The target was a DUF1508 domain-containing protein from Allomuricauda.

Target sequence: MIEVFQDRNDVHRFQIKSASGGVLLKSNPFANGQDVKNAVAEIKKTTASHLLFERRTNHDGKFFFKVRLQDGTLVGNSQLYDSEAGLENGIKNLKTVLSTL

Starting nanobody, numbered sequentially along the chain: QVQLQESGGGLVQAGGSLRLSCAASGTIYDDEIDGWYRQAPGKQREWVAGIDADDDIAYADFVKGRFTISRDNAKNTVFLQMNSLKPEDTAVYYCNRDAYLTSPDPGPWGKGTQVTVSS

The two are predicted to dock like this:
């Protein structure tokens, strides 16, 4: 499920959640609600195989991924995972959700 | 725990410029984003701009090309270049470091730096 929202500082974002309600991807900030809607429309048109998944490890040894368009534009960041296996499952789940939008 | 300190505010006439600095005690991590915020008397704090570790940047609508956020990684410092200042930009400006997928505690706000724009 994809949700459009404003965070506690009025920053416009979207997030993509699993069926269990976990956040698979939180978007970059947007200037306004229309820009978020445009970004959501763009991600819905994009085949998951054309997205770039950047695997990262943070300073605490947790794993996450960034999602970019082919031109390098950041779409958003995943949640943190305790293991590489969790990270890979997160990518798989996100691709599944994107295919059903 | 990373400490952030704002500086560079002051009094300036409308149309003028100021450059704010946010000195951090530690390096930004890949899952974090630094932001500038402002609060005018009687108003809620509002987001101004953000920059993450990969230099992905976003601005609030009221900026309209007047402000530029940047970072000097060698000095762990984030800047806000404010041009074409208007009296409406008068506020205390704060910087803060947040996470993309938040922990519950983004850290305490600093004292901020006062920006006053006279007509």
């Amino acid at each position: 499920m994809i949700e459009v929202f404003q965070d506690r500082n009025d920053v416009h974002r979207f997030q993509i959640k699993s069926a269990s309600g976990g956040v698979l991807l939180k978007s970059n900030p947007f200037a306004n609600g229309q820009d978020v809607k445009n970004a959501v429309a763009e991600i819905k048109k994009t085949t998951a195989s054309h997205l770039l998944f950047e695997r990262r490890t943070n300073h605490d040894g947790k794993f996450f991924f960034k999602v970019r368009l082919q031109d390098g534009t950041l779409v958003g960041n995943s949640q943190l995972y305790d293991s590489e296996a969790g990270l890979e499952n997160g990518i798989k789940n996100l691709k599944t959700v994107l295919s059903t939008l | 725990q990373v400490q952030l300190q704002e500086s560079g505010g002051g009094l300036v006439q409308a149309g003028g410029s100021l450059r704010l600095s946010c000195a951090a005690s530690g390096t930004i991590y890949d899952d974090e984003i630094d932001g500038w915020y402002r609060q005018a008397p009687g108003k809620q704090r509002e987001w101004v701009a953000g920059i993450d570790a990969d230099d992905d940047i976003a601005y609030a609508d009221f900026v309209k090309g007047r402000f530029t956020i940047s970072r000097d990684n060698a000095k762990n410092t984030v800047f806000l270049q404010m041009n074409s200042l208007k009296p409406e930009d008068t506020a205390v400006y704060y910087c803060n470091r947040d996470a993309y997928l938040t922990s519950p505690d983004p850290g305490p706000w600093g004292k901020g730096t006062q920006v006053t724009v006279s007509s």

Every structure and binding effect described here is a computational prediction, not a measurement.

## Variant 1: positions 30 and 100

The nanobody mutations p.Asp30Glu in CDR1 and p.Tyr100Pro in CDR3 lowered predicted affinity relative to the parent, the best design so far, and were dropped. Like Asp30, Glu30 lay against target Phe64, and it also reached Asn58 and formed a salt bridge with Arg56. Pro100 kept tyrosine's backbone hydrogen bond to target Lys26 but lost its packing against Asn77. That loss may have outweighed the new ion pair.

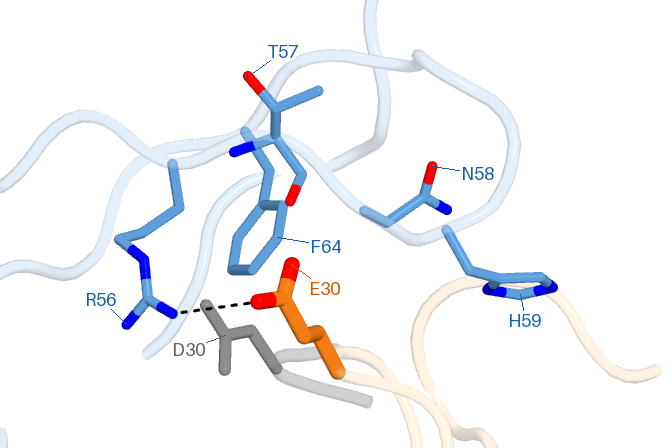
The p.Asp30Glu site near target Arg56, Asn58 and Phe64, with the old side chain gray, the new one orange and target residues blue. Only one of the repeated predictions is pictured each time, with dashes for its possible hydrogen bonds; some don't hold up in repeat predictions, and the text doesn't count them.

## Variant 2: positions 100 and 101

With p.Tyr100Leu and p.Leu101Trp in CDR3, the design ranked about level with the parent, which was retained. Leu100 preserved tyrosine's contacts with target Lys26 and Asn77. Trp101 covered target Val23, Lys26, Ser78 and Gln79 as leucine had, adding Leu25 and a hydrogen bond to the Ser78 backbone. A gain at one position may have masked a cost at the other.

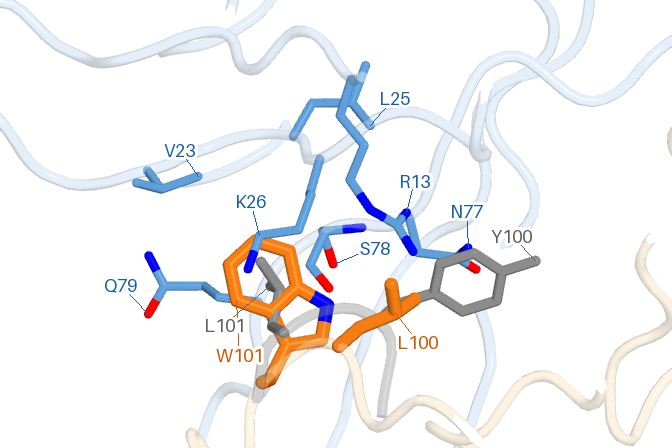
The p.Tyr100Leu and p.Leu101Trp sites with target Val23, Leu25, Lys26, Asn77, Ser78 and Gln79.

## Variant 3: positions 29 and 106

Combining p.Tyr29His in CDR1 with p.Pro106Gln in CDR3 made the nanobody more likely to bind, by the model, and this variant became the parent. Tyr29 had rested against target His59, whereas the imidazole of His29 also hydrogen-bonded to it. Gln106 only grazed target Arg8, where proline had packed, and binder Asp30 gained a backbone hydrogen bond with target Lys66. The polar contacts may have helped, but neither mutation was tested alone.

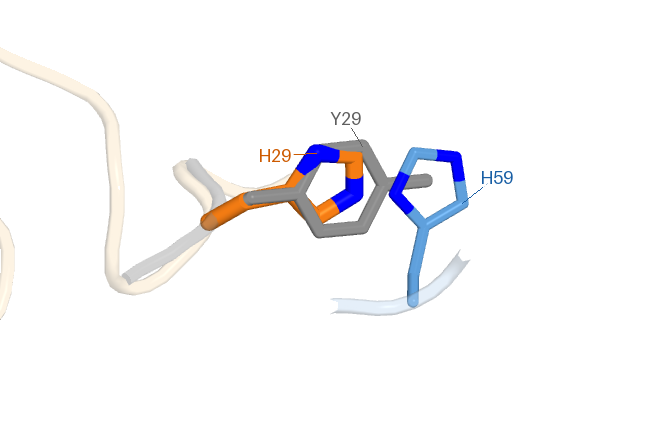
The p.Tyr29His site beside target His59.

## Variant 4: position 102

Predicted affinity was essentially unchanged by p.Thr102Arg in CDR3, so the parent stayed. Threonine had brushed target Lys26, and the longer arginine reached target Leu80 in a shifted pose. Binder Asp98 gained a salt bridge with target Arg13, while binder His29 and Asp30 lost their hydrogen bonds to target His59 and Lys66. These changes apparently balanced.

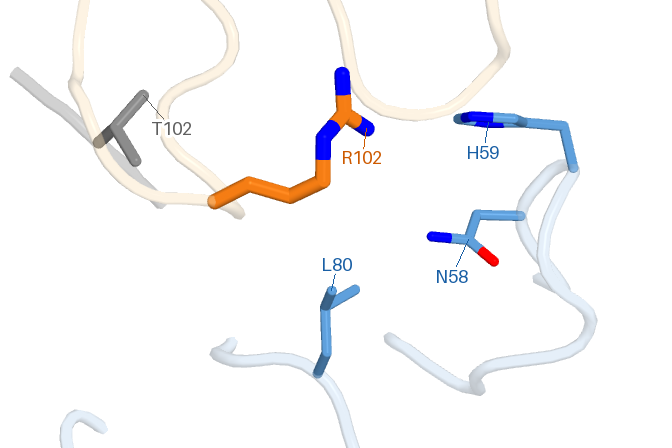
The p.Thr102Arg site with target Asn58, His59 and Leu80, the old binder laid onto the new pose.

## Variant 5: position 30

The CDR1 mutation p.Asp30Tyr ranked lower and was discarded. In this parent, Asp30 had paired with target Arg56, besides contacting Phe64 and Lys66. Tyrosine lay against target Asn58, Phe64 and Leu80, but the pose moved and binder Asp31 lost its hold on target Asn58 and Phe64. The extra aromatic surface seemed a poor exchange for these CDR1 interactions.

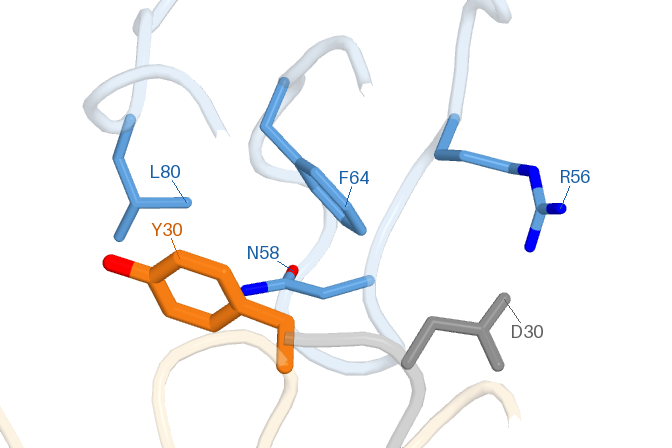
The p.Asp30Tyr site among target Arg56, Asn58, Phe64 and Leu80.

## Variant 6: positions 30 and 105

Together, p.Asp30Gln in CDR1 and p.Asp105Tyr in CDR3 left the design far less likely to bind, by the model, and neither was kept. The aspartates had formed salt bridges with target Arg56 and Arg8, respectively. Removing both charges plausibly weakened the attraction to these arginines, but the variant could not be placed reliably, so its contacts were unknown.

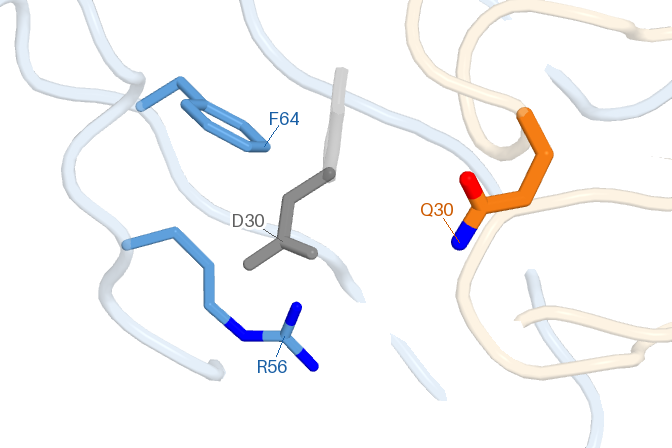
The p.Asp30Gln site near target Arg56 and Phe64, the variant laid onto the earlier design's pose.

## Variant 7: position 52

Predicted affinity fell with p.Asp52Trp in CDR2, and the mutation was rejected. Aspartate's salt bridge with target Lys66 gave way to indole packing against target Asn28 and Leu74. As the binder shifted, its Asp56 took up a pairing with Lys66, but its Asp30 lost the bridge to target Arg56. Bulk apparently could not fully replace charge here.

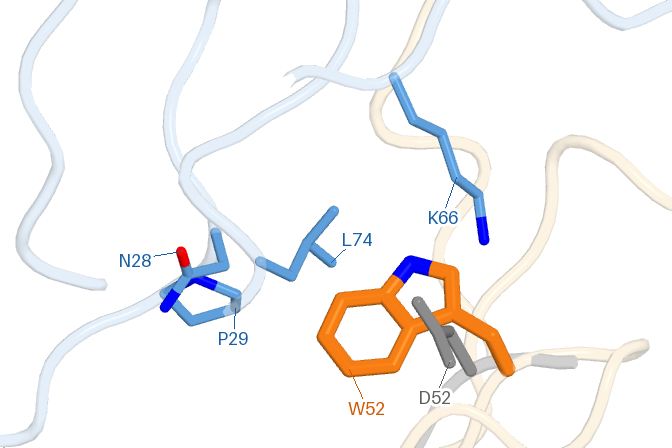
The p.Asp52Trp site with target Asn28, Pro29, Lys66 and Leu74.

## Variant 8: positions 52 and 100

The variant carrying p.Asp52Ser in CDR2 and p.Tyr100Ala in CDR3 ranked far below the parent and was set aside. Serine made no lasting contact where aspartate had paired with target Lys66. Alanine scarcely reached target Lys26 and Asn77, both engaged by tyrosine, and the pose changed. Shrinking these side chains probably removed support from both loops at once.

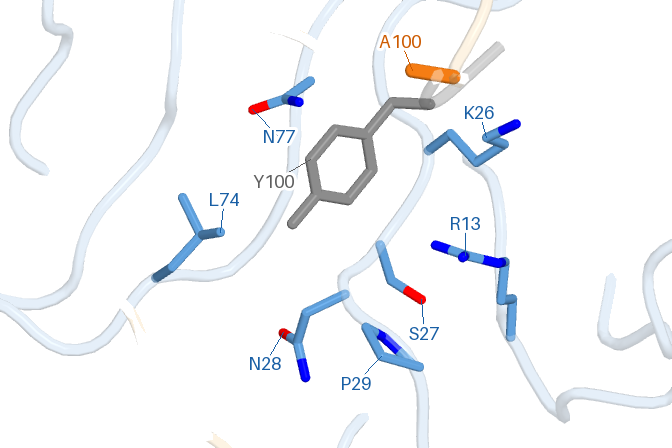
The p.Tyr100Ala site with target Arg13, Lys26, Ser27, Asn28 and Asn77.

## Variant 9: position 100

On its own, p.Tyr100His in CDR3 made binding less likely, by the model, so tyrosine remained. Histidine still packed against target Asn77, but the backbone hydrogen bond to target Lys26 disappeared. A side chain can influence where its backbone sits, and the smaller, more polar ring may have seated the loop less well.

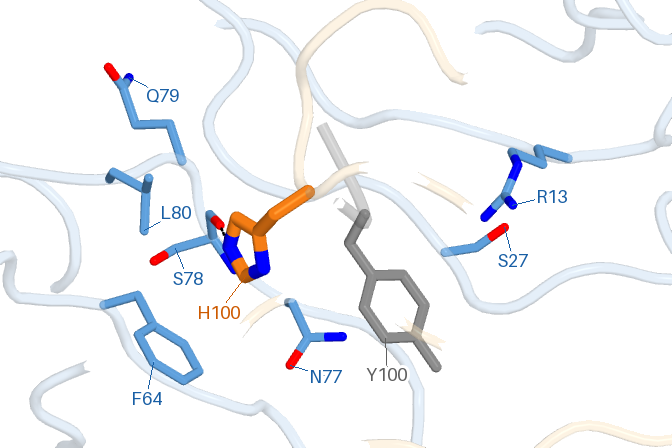
The p.Tyr100His site near target Arg13, Ser27, Phe64 and Asn77.

## Variant 10: position 103

Introducing p.Ser103Arg into CDR3 gave a lower rank, and it was not adopted. Serine had made only glancing contact with target Arg8, and arginine found no stable partner. Further away, binder Asp30 lost its backbone hydrogen bond with target Lys66. The local contacts did not explain the decline.

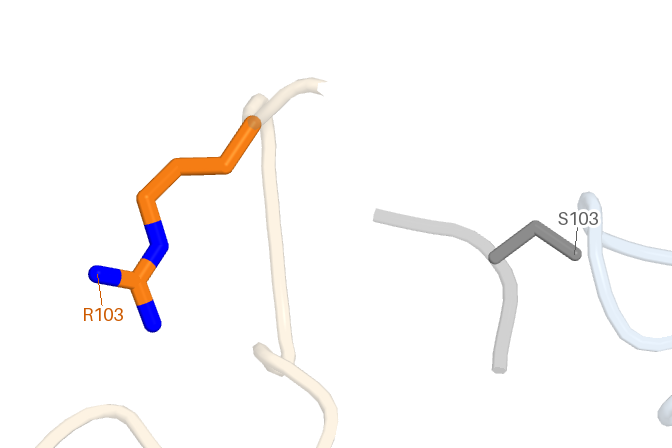
The p.Ser103Arg site, the old binder laid onto the new pose, with no target residue close enough to draw.

## Variant 11: positions 102 and 103

The CDR3 pair p.Thr102Asn and p.Ser103Asp reduced predicted affinity, leaving the parent in place. Light contacts with target Lys26 and Arg8 were replaced by a marginal one between Asn102 and target Leu80, while Asp103 had no consistent partner. Binder Asp30 also lost its bonds to target Arg56 and Lys66, so the cost may have been indirect.

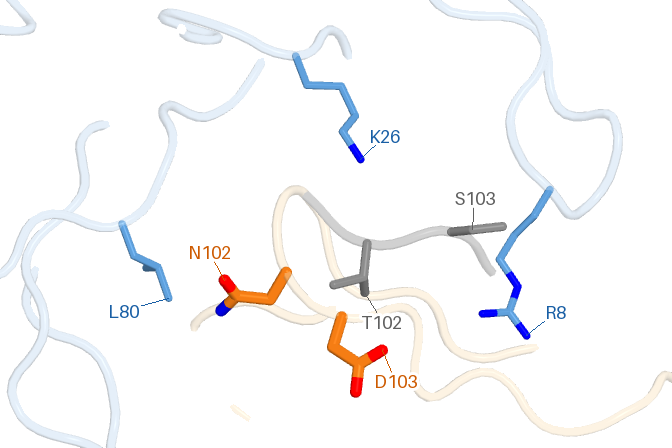
The p.Thr102Asn and p.Ser103Asp sites with target Arg8, Lys26 and Leu80.

## Variant 12: positions 100 and 101

By the model, p.Tyr100Gln with p.Leu101Asn made the nanobody much less likely to bind, and both were dropped. The original CDR3 residues had formed backbone hydrogen bonds with target Lys26 and packed along Asn77, Ser78 and Gln79. In a displaced pose, Gln100 only skimmed target Asn77, and Asn101 target Lys26. These polar amides probably offered too little nonpolar surface to hold the loop against the target strands.

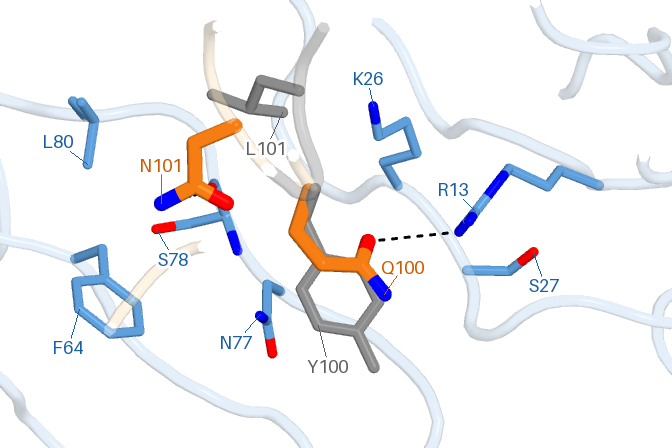
The p.Tyr100Gln and p.Leu101Asn sites near target Lys26, Ser27, Asn77 and Ser78.

## Variant 13: position 101

Made alone, p.Leu101Trp in CDR3 raised predicted affinity and was carried forward into a new parent. In the outgoing parent, leucine had contacted target Lys26, Ser78 and Gln79. Tryptophan spread further, over target Val23, Leu24 and Leu25, and hydrogen-bonded to the backbone of Asn77 and Ser78. A broad indole with a hydrogen-bond donor seemed well suited to this mix of nonpolar surface and accessible backbone.

The pose shifted, costing binder His29 its hydrogen bond to target His59 and binder Asp30 its bonds to target Arg56 and Lys66. The gain suggested that leucine at position 100 had offset tryptophan's benefit in variant 2, although the parents differed.

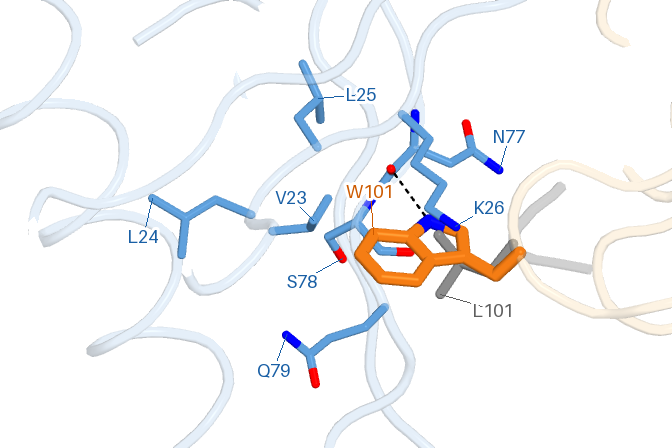
The p.Leu101Trp site with target Val23, Leu24, Leu25, Lys26, Asn77, Ser78 and Gln79.

## Variant 14: position 98

The CDR3 charge reversal p.Asp98Arg ranked far lower and was rejected. Aspartate had sat near the like-charged target Asp7. Arginine turned this into a salt bridge and touched target Asn9, but brought its positive charge close to target Arg13. In CDR2, binder Asp54 lost its packing against target Arg56 and Lys66. Relieving one repulsion had apparently created another and disturbed a distant loop.

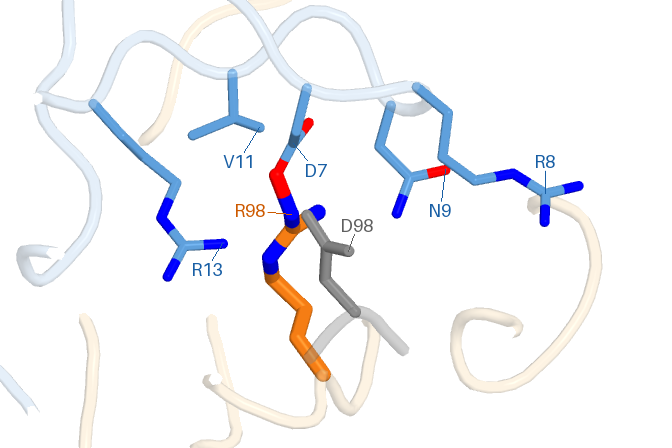
The p.Asp98Arg site among target Asp7, Arg8, Asn9, Val11 and Arg13.

## Variant 15: positions 98 and 99

Predicted affinity was lower with p.Asp98Glu and p.Ala99Thr in CDR3, so neither was retained. Glu98 no longer sat close to target Asp7 but hardly engaged Arg13, and Thr99 lost alanine's backbone hydrogen bond to that arginine. The pose changed, restoring some CDR1 contacts while framework Tyr37 and Trp47 left target Val11 and Phe30. The larger side chains may have fitted this stretch poorly.

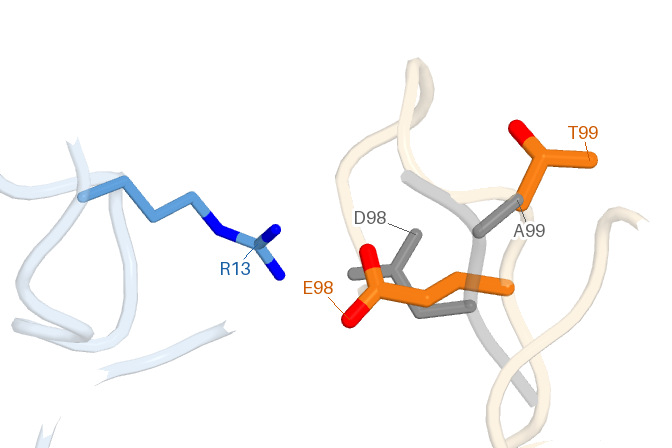
The p.Asp98Glu and p.Ala99Thr sites beside target Arg13, the old binder laid onto the new pose.

## Variant 16: position 29

After p.His29Gln in CDR1, the design was about as likely to bind as before, by the model, and the parent was kept. Histidine by now only brushed target His59, and glutamine made no persistent contact. In this pose there was apparently little to lose at position 29.

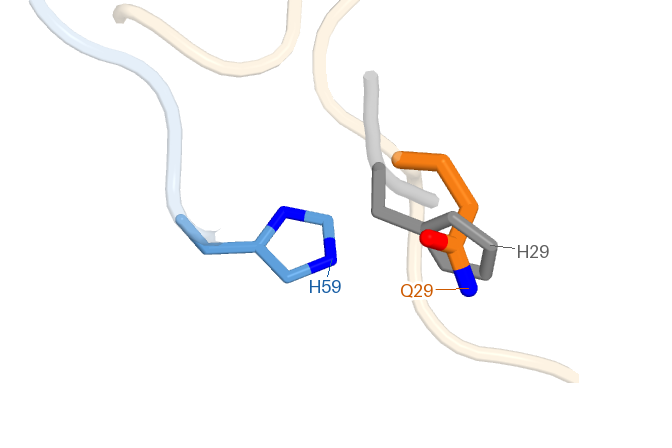
The p.His29Gln site beside target His59.

## Variant 17: positions 29 and 52

Pairing p.His29Leu in CDR1 with p.Asp52Thr in CDR2 sharply lowered predicted affinity, and the variant was discarded. Neither new residue held a contact, so a faint touch with target His59 and the salt bridge with target Lys66 both vanished. The missing charge was the likelier cause, since position 29 had tolerated glutamine and every variant lacking Asp52 had ranked lower.

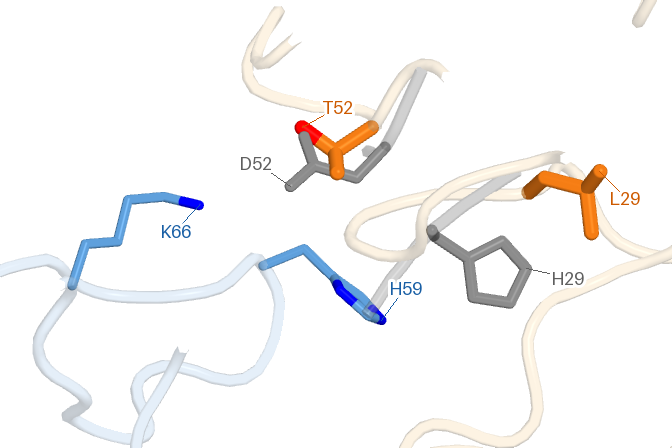
The p.Asp52Thr and p.His29Leu sites with target Lys66 and His59.

## Variant 18: positions 28 and 100

With p.Ile28Leu in CDR1 and p.Tyr100Pro in CDR3, the design ranked much lower, and the parent stood. Neither residue at position 28 engaged the target steadily. In this parent, Tyr100 had a backbone hydrogen bond with target Arg13 and packed against Ser27, Asn28, Leu74 and Asn77. Proline made only a backbone bond with target Lys26. Losing the ring probably mattered most, though an effect of Leu28 on loop shape could not be excluded.

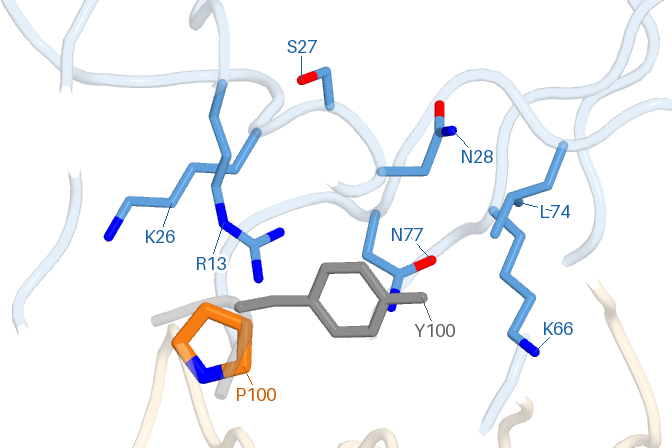
The p.Tyr100Pro site with target Arg13, Lys26, Ser27, Asn28, Leu74 and Asn77.

## Variant 19: positions 56 and 58

The CDR2 mutations p.Asp56Asn and p.Ala58Gly made binding far less likely, by the model, and were not kept. Asp56 had formed salt bridges with target Lys66 and Arg68, while Ala58 had lightly touched target Asn28. No dependable pose emerged. Asparagine removed the charge and glycine may have loosened the backbone, but their effects could not be separated.

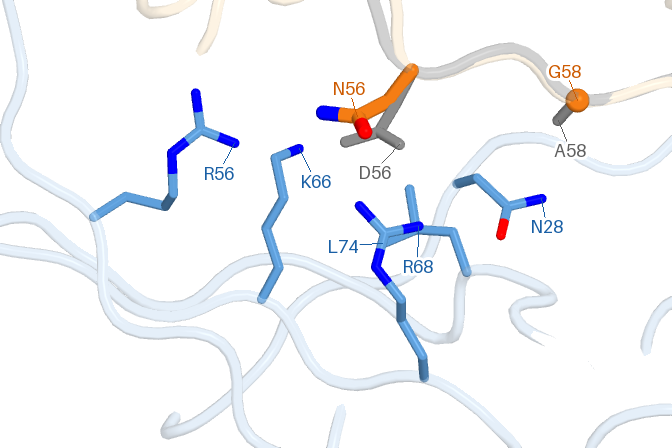
The p.Asp56Asn and p.Ala58Gly sites near target Asn28, Lys66 and Arg68, the variant laid onto the earlier design's pose.

## The design and its target

The best design was variant 13, carrying p.Tyr29His, p.Leu101Trp and p.Pro106Gln. It ranked far above the starting nanobody, and its interface was predicted with moderate confidence.

Final sequence: QVQLQESGGGLVQAGGSLRLSCAASGTIHDDEIDGWYRQAPGKQREWVAGIDADDDIAYADFVKGRFTISRDNAKNTVFLQMNSLKPEDTAVYYCNRDAYWTSPDQGPWGKGTQVTVSS

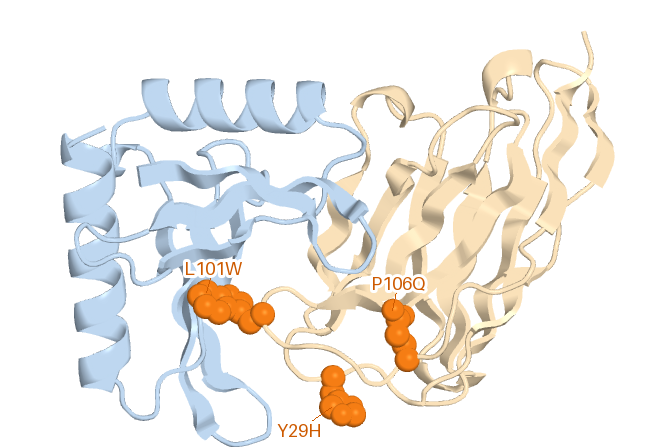
The final complex, with the target pale blue, the binder pale orange and side chains that differ from the start as orange spheres.

The predictions favored large aromatic residues in CDR3: Tyr100 against target Ser27, Asn28, Leu74 and Asn77, and Trp101 across target Val23 to Lys26, Ser78 and Gln79. They also favored an acidic CDR2, where Asp52, Asp54 and Asp56 met the basic patch of target Arg56, Lys66 and Arg68. Among these aspartates, only Asp52 was tested alone.

Around this core, binder Ala99 hydrogen-bonded through its backbone to target Arg13, and framework Tyr37 and Trp47 packed against target Val11 and Pro29 to Ala31, respectively. Binder positions 29 and 102 tolerated some change, whereas no variant replacing Asp30 or Asp98 matched its parent.

The predictions argued against small or polar replacements at binder positions 100 and 101, proline at 100, neutralizing the CDR2 aspartates, arginine at 98 beside target Arg13, and charges at 103 that had no partner.